# Leucines, Acids and Strand Edges: Designing a Binder for a PIN-Domain Protein

Some protein surfaces ask a binder for several kinds of chemistry at once. This one has a greasy patch of leucines, acidic side chains close by, a stretch rich in arginine and lysine, and strands whose backbones can pair with a partner. A binder has to cover the oil without burying unpaired charge.

The target is a nucleic acid-binding protein from Actinomycetes that contains a PIN domain, and the binder is an 88-residue minibinder. Every structure below, and every gain, loss or tie, is a computational estimate, not a laboratory measurement.

Target sequence: MLDAEWISKHRSPDFDYLQAFAHYESRLVADRKNRGECGVLAMGQIYRCEVVLDDATPRAIAKEQGIRVTATVPLLCEAIRAKQLTSVMVESLVDNLLEGKYYLPFGRGGFRRHVLEHGLLDWEDLHD

Starting binder sequence: DVVDLLAKLFGPKKQAQFLQKMVIALIYLRRQAKKTGEDSIIAISFNVDEEDDDAYAVVMFEVSKKGKPKISIDLIDDDGNVVFDADD

Folding the sequences together gives this model.
Amino acid sequence: MLDAEWISKHRSPDFDYLQAFAHYESRLVADRKNRGECGVLAMGQIYRCEVVLDDATPRAIAKEQGIRVTATVPLLCEAIRAKQLTSVMVESLVDNLLEGKYYLPFGRGGFRRHVLEHGLLDWEDLHD
Amino acid sequence: DVVDLLAKLFGPKKQAQFLQKMVIALIYLRRQAKKTGEDSIIAISFNVDEEDDDAYAVVMFEVSKKGKPKISIDLIDDDGNVVFDADD
Repeated sequence: MLDAEWISKHRSPDFDYLQAFAHYESRLVADRKNRGECGVLAMGQIYRCEVVLDDATPRAIAKEQGIRVTATVPLLCEAIRAKQLTSVMVESLVDNLLEGKYYLPFGRGGFRRHVLEHGLLDWEDLHD
Repeated sequence: DVVDLLAKLFGPKKQAQFLQKMVIALIYLRRQAKKTGEDSIIAISFNVDEEDDDAYAVVMFEVSKKGKPKISIDLIDDDGNVVFDADD
């Protein structure tokens, strides 16, 4: 399944991408833990694609640069609204993400409360 | 192939995280491409090493306007260098 022809390695990033990466690295210099986010910002800049960022600082940089930005929770909510995933499936997915050191604005088991409290979904959306 | 690549790059929990976010991204992109009639693209970063928070893959997910998916992966090592070079 994952060995389908539509998955490839990115072989040779161009010079413009590397320049953008270095730029965002300099802005996020506080620690080296933001390198993935630097790469995402560079892709958003160079390829003019939407980016997924969950941390406040890189999200603010994306907005400042006019890069379209979304986040993990909004993507999950869209999938539920579109009836592509059930709320139960999504709860399992987010709990797995939290076990793997992924940071979300809620703890394990907190997805439904969070999305209802923040108006991201309503009760009809969560009715599977 | 990609399965072998993922097995070499990600520990078990990180593989699960990648697959889950890939499914979410592809569902989102398929819907966006259908709505707009244009190719839809999103970029996401992933930790690749369960012990080293500084090792990342930056992945561009794409679904064409005809519905064909495409995934491009960049690895970023501990020194900040892109390491996809020889095997591609």

In the starting model, the binder's helix 2 lay over target leucines L75, L76, L85, L93 and L97. Its strand 1 paired with the backbone of E50 and V52, and its strand 3 paired with W6, S8 and H10.

## Helix 2 over the leucine patch

The first mutant combined K14Y, I24S and P69D. The K14Y/I24S/P69D form of the binder was predicted to grip the target far less tightly, so the starting design remained the incumbent. Before the change, K14 hydrogen-bonded to the backbone of the target's G100, I24 packed against L75, L76 and L93, and P69 sat against W6. The mutant gave no reliable placement on the target, so there were no new contacts to compare. Polar serine among leucines and charged aspartate beside tryptophan are both plausible culprits, but the trio was never separated.

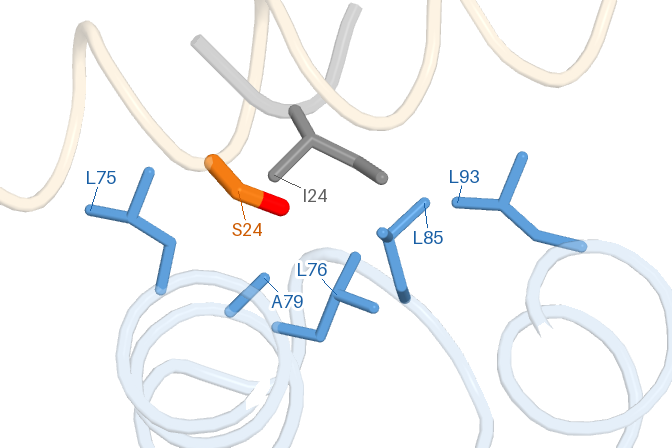
Close-up of I24S, with the old side chain in gray, the new one in orange and target residues L75, L76, A79, L85 and L93 in blue. Dashes in these pictures mark polar contacts in a single prediction; some don't hold up in repeat predictions, and the text doesn't count them.

The next mutation, I27G, removed a whole side chain from the same helix. For this binder, I27G was predicted to help binding by a wide margin, and it became the new incumbent. I27 had packed on the target's Q84 and L85, while G27 only grazed Q84. Its neighbors made up the difference: V23's backbone hydrogen-bonded to Q84, R31 formed a hydrogen bond to Q84, and I24 packed on L85. K14's bond to G100 and Q20's contact with N96 were lost. Isoleucine may simply have been too bulky here, though glycine often loosens a helix.

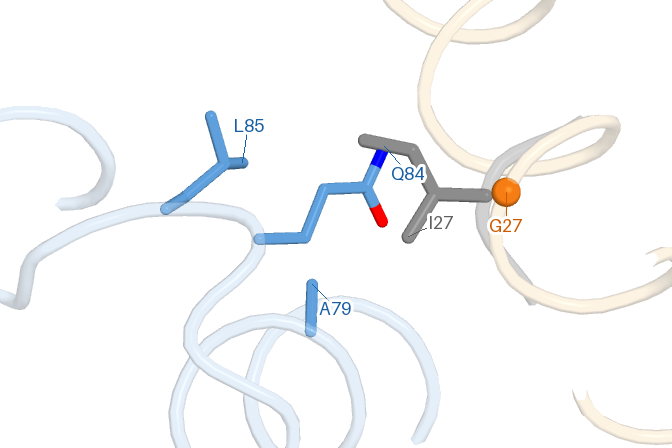
Close-up of I27G beside target residues A79, Q84 and L85.

## Strands 1 and 2 beside G36 and M43

M60L exchanged one oily side chain for another on strand 2. Against the incumbent, M60L likely tied on predicted binding, and it was not carried forward. M60 had packed on the target's Y47; L60 touched both Y47 and M43. Elsewhere, A43 lost its contact with M43 and I71 its backbone pairing with S8. The similar size and greasiness of the two side chains fit a tie.

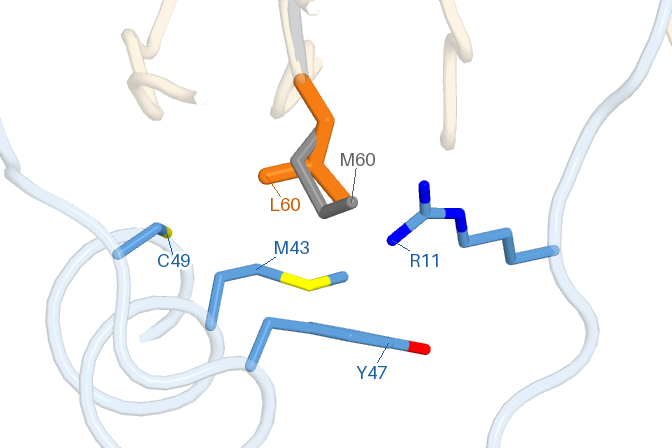
Close-up of M60L near target residues R11, M43, Y47 and C49.

M60L then returned in the mutant I44M/Y56Q/M60L. With this trio in place, the incumbent was expected to be outperformed as a binder of the target, and all three mutations were kept. M44 packed on V52, just as I44 had. Y56 had hydrogen-bonded to the backbone of K33 and packed on K33, R35 and G36, whereas Q56 kept only G36. L60 again touched M43 and Y47. M60L alone had tied, so the gain probably needed I44M, Y56Q or the combination. The contacts do not explain it, since position 56 lost more than it gained.

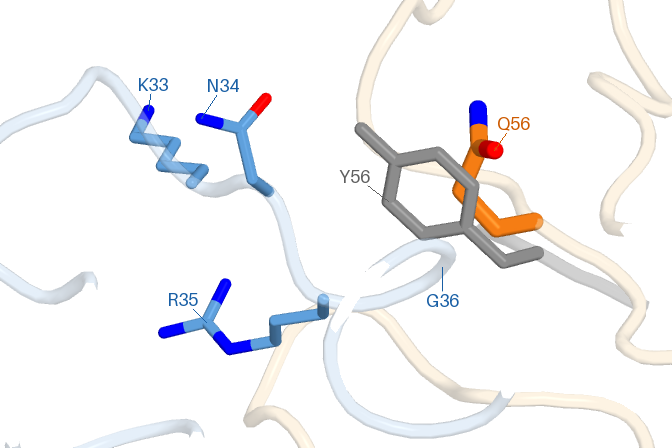
Close-up of Y56Q near target residues K33, N34, R35 and G36.

Another trio, V58A/I73K/G80L, reached across strands 2, 3 and 4. When introduced into this binder, it was predicted to impair binding, and the incumbent stayed. V58 had packed on G36, G39, V40 and M43; A58 lost G36. I73 had no steady side-chain contact, and K73 merely brushed M43. G80 had skimmed F21 and R35, while L80 held neither. The binder also shifted on the target, gaining a D77 salt bridge with R35 but losing Q56's contact with G36. Lysine's charge finds no partner in M43, which may have contributed, but the three effects cannot be separated.

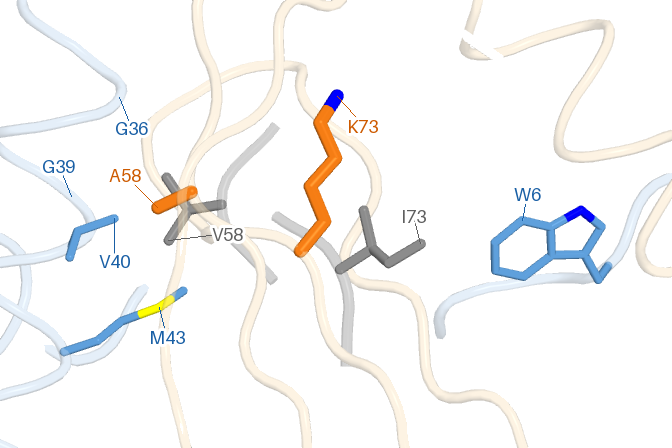
Close-up of V58A and I73K near target residues W6, G36, G39, V40 and M43.

## The acidic pair E50 and E78, and the nearby sheet

The mutant Q20M/Y28H/D54K centered on helix 2. Note on Q20M/Y28H/D54K: predicted binding stayed put, and the incumbent was unchanged. Q20 had packed on L93, and M20 reached L97 as well. Y28 had hydrogen-bonded to E50 and packed on E50, L75 and E78; H28 hydrogen-bonded to both acids and still packed on L75 and E78. D54 had hovered near R32 and K33, but K54 put a like charge close to R32. That repulsion may have offset the gains on the helix.

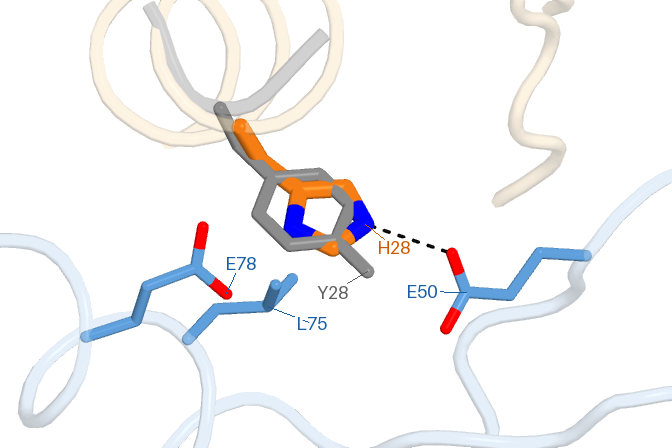
Close-up of Y28H near target residues E50, L75 and E78.

I42L/S45P/V58A altered three sheet positions. The I42L/S45P/V58A form was predicted to grip the target just as tightly as the incumbent, and it was set aside. L42 kept I42's contacts with E50 and V52 but lost L75. S45 had packed on G36 alone, while P45 also reached E37 and V40. A58 once more gave up G36. Small losses and gains appear to have balanced.

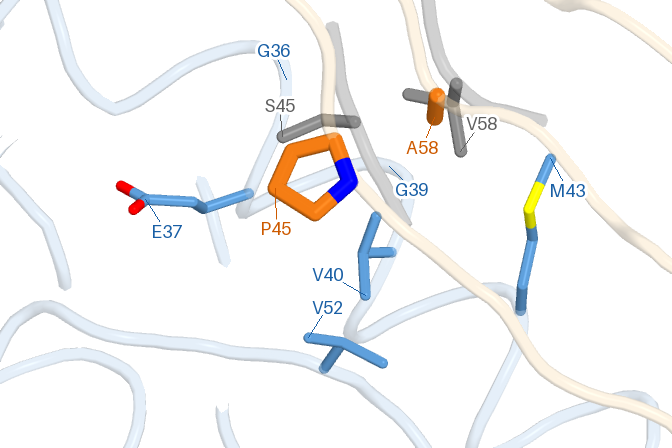
Close-up of V58A and S45P near target residues G36, E37, G39, V40, M43 and V52.

L5W/Y28K/F84W brought in two tryptophans and a lysine. For this binder, the trio was predicted to be binding-neutral, so the incumbent held its place. W5 packed on I7, where L5 had no steady contact. K28 formed salt bridges with E50 and E78 and packed on L75. W84 only skimmed K9, whereas F84 had packed on K9 and H10. Lysine's positive charge suits the two acids, but R31 lost its own salt bridge with E78, which may have cancelled the benefit.

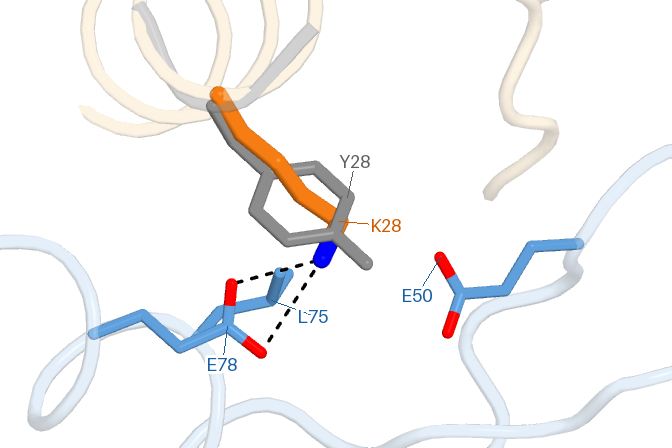
Close-up of Y28K near target residues E50, L75 and E78.

V58A was next tried by itself. Against the incumbent, V58A likely tied on predicted binding, and V58 was retained. A58 kept G39 and M43 but lost G36 and V40. Meanwhile A43 packed on V40, and Q56 hydrogen-bonded to the backbone of G36. The extra bulk of valine seems dispensable here.

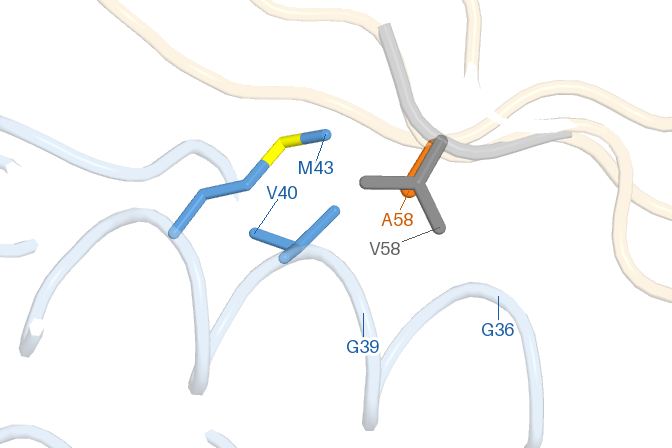
Close-up of V58A near target residues G36, G39, V40 and M43.

## Helix 1 at A4, and strand 3 at H10

V2S/Q17V/D74Q touched three separate parts of the interface. With these mutations, the incumbent was expected to be outperformed as a binder, and all three were carried forward. V2 had only grazed A4; S2 hydrogen-bonded to A4's backbone and packed on A4 and I7. V17 packed on L97, as Q17 had. D74 had lightly touched Y17 and M43, while Q74 packed on H10 and Y17. Nearby, L5 gained I7 and S8, and L9 gained K9. Serine can form a hydrogen bond that valine's side chain cannot, which may have helped, though no single mutation can claim the gain.

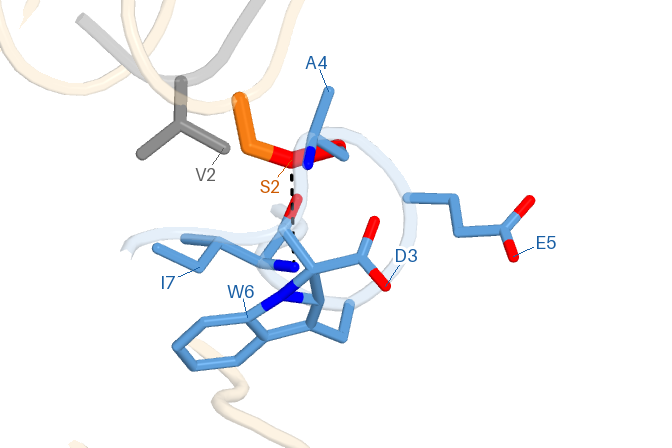
Close-up of V2S near target residues D3, A4, E5, W6 and I7.

## Back to the leucines and the E50 strand

Q20M/I24V/I76F exchanged two side chains on helix 2 and one on strand 3. When introduced into this binder, the trio was predicted to impair binding, leaving the incumbent in place. M20 packed on L93 like Q20, and F76 matched I76 on F21 and R35. V24 lost L85 but packed on L75 and L76. Farther away, L5 lost S8 and K9, and L9 also lost K9. Valine's smaller size may have mattered at position 24, but the grouping leaves that uncertain.

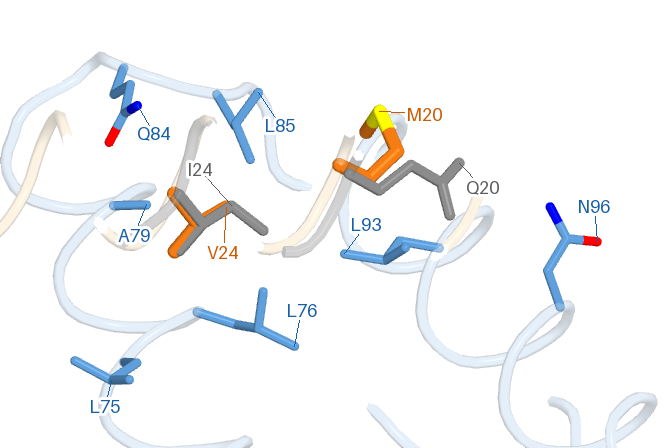
Close-up of I24V and Q20M near target residues L75, L76, A79, Q84, L85, L93 and N96.

I42L was then tested alone on strand 1. Note on I42L: predicted binding stayed put, and I42 was kept. L42 packed on E50 and V52 but again lost L75. K21 also lost its hydrogen bond to Y102, while Q74 gained one to Y17. Leucine and isoleucine are equally oily and alike in size, in keeping with the tie.

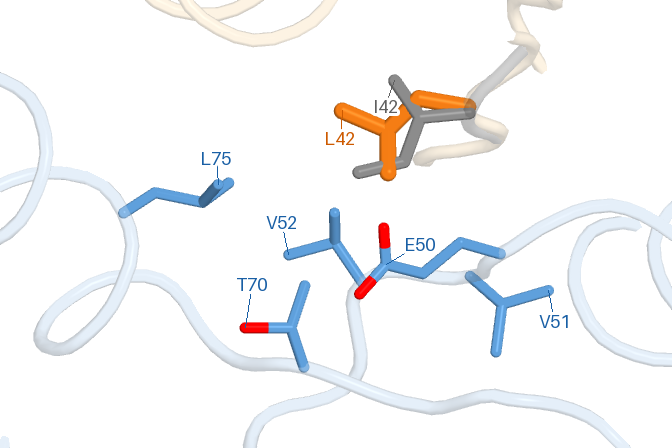
Close-up of I42L near target residues E50, V51, V52, T70 and L75.

## Strand 3 at F21 and R35

I41R/V58A/I76F placed an arginine on strand 1 alongside two oily exchanges. This form was predicted to grip the target just as tightly, and the incumbent stayed. R41 packed on C49 as I41 had, A58 lost only G36, and F76 preserved the contacts with F21 and R35. K21's hydrogen bond to Y102 disappeared, but V17 packed on that tyrosine and N47's backbone hydrogen-bonded to it. The largely preserved contacts fit a neutral result.

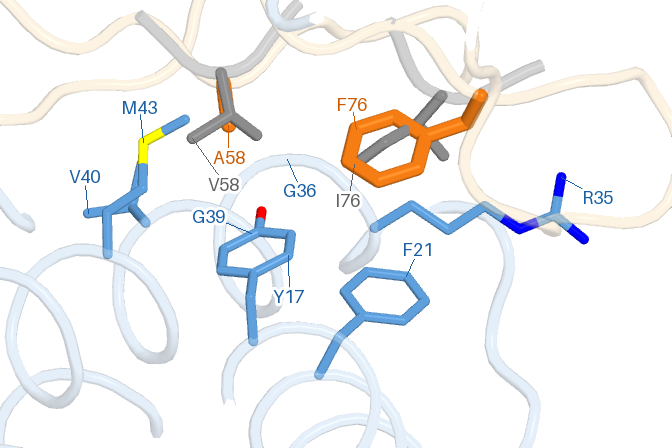
Close-up of V58A and I76F near target residues Y17, F21, R35, G36, G39, V40 and M43.

Y28H/V58A/I76F combined three mutations already seen in other company. For this binder, they were predicted to be binding-neutral, and none was adopted. H28 hydrogen-bonded to E50 and E78, A58 kept G39 and M43, and F76 held F21 and R35. I24 gained L75 and L76, while I42 lost L75. Histidine, like tyrosine, can hydrogen-bond to acids, which may be why the exchange cost little.

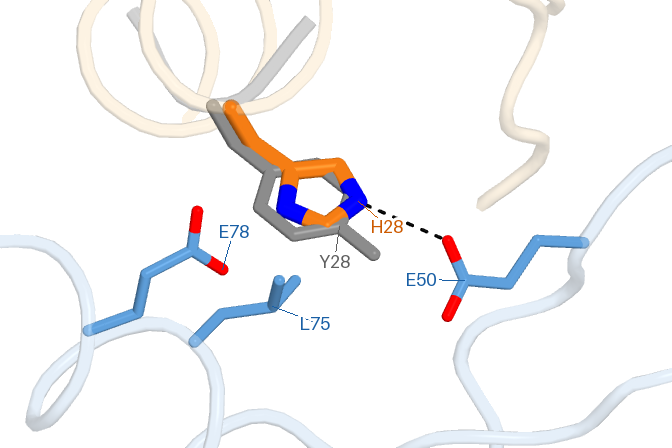
Close-up of Y28H near target residues E50, L75 and E78.

I76T tested a smaller, more polar side chain. Against the incumbent, I76T likely lost on predicted binding, and I76 remained. T76 barely met F21 and no longer packed on R35. The backbones of D77 and D78 gained hydrogen bonds to R35, but Q56 lost its bond to G36's backbone. Threonine probably offers F21 too little oily surface.

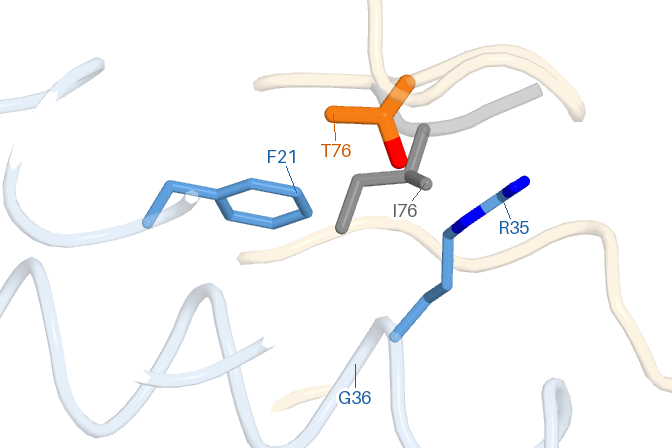
Close-up of I76T near target residues F21, R35 and G36.

I76F then appeared without companions. With I76F in place, the incumbent was expected to be matched as a binder, and isoleucine was kept. F76 packed on F21 and R35, as I76 had, and Q56 hydrogen-bonded to K33's backbone. L9 lost K9. An aromatic ring appears to be as acceptable beside F21 as a branched oily chain.

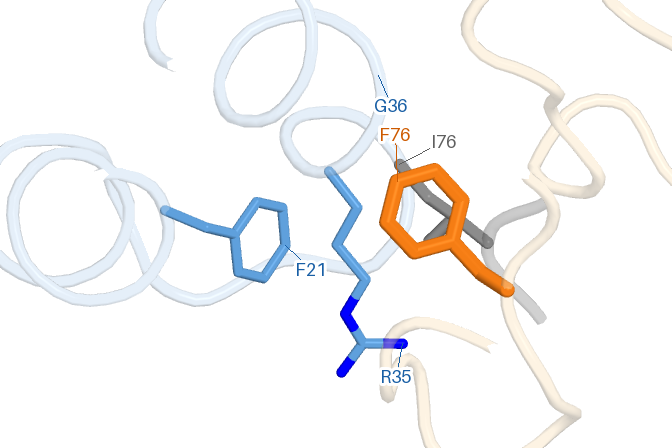
Close-up of I76F near target residues F21, R35 and G36.

## From Y102 to the E50 strand

K21M/I42L/V58A joined a helix 2 mutation to two on the sheet. When introduced into this binder, the trio was predicted to have no effect on binding, and the incumbent stood. K21 had hydrogen-bonded to Y102; M21 packed on L97 instead. L42 lost L75, though I24 gained it. A58 lost G36 and V40, and A43 picked up V40. Methionine's oily contact may have made up for the lost polar one.

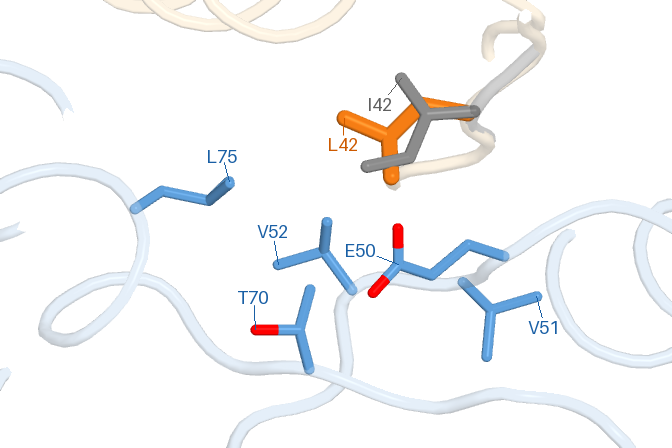
Close-up of I42L near target residues E50, V51, V52, T70 and L75.

## The finished complex

The overall best design carried V2S, Q17V, I27G, I44M, Y56Q, M60L and D74Q. It was predicted to bind far better than the starting design.

Final binder sequence: DSVDLLAKLFGPKKQAVFLQKMVIALGYLRRQAKKTGEDSIIAMSFNVDEEDDDAQAVVLFEVSKKGKPKISIQLIDDDGNVVFDADD

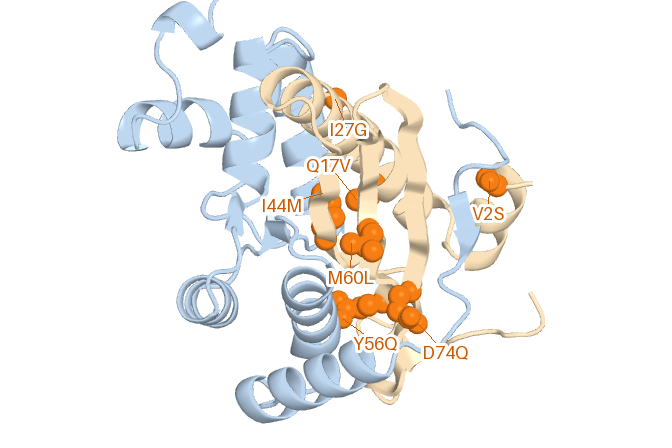
The whole final complex, with the target in pale blue, the binder in pale orange and the side chains that differ from the start as orange spheres.

## What this target wants from a binder

The predictions favor a helix that lies closely over the leucines. Glycine at position 27 gave the clearest benefit, so bulk is best avoided beside Q84 and L85. Position 24 is best left as isoleucine: serine and valine both appeared in losing mutants, though never alone.

Position 28 needs a side chain that can engage E50 and E78. Tyrosine served well, and histidine and lysine were tolerated within groups. Position 76 needs oily surface for F21: isoleucine and phenylalanine tied, while threonine lost.

The sheet is more forgiving. Valine or alanine suits position 58, isoleucine or leucine position 42, and methionine or leucine position 60. Backbone pairing with E50, V52, W6, S8 and H10 runs through the final model and is worth preserving.

Serine at position 2, valine at 17 and glutamine at 74 are favored as a set, as are methionine at 44 and glutamine at 56 alongside leucine at 60. Lysine at position 73, where it found no partner, is a more tentative warning, because it was tested only in company.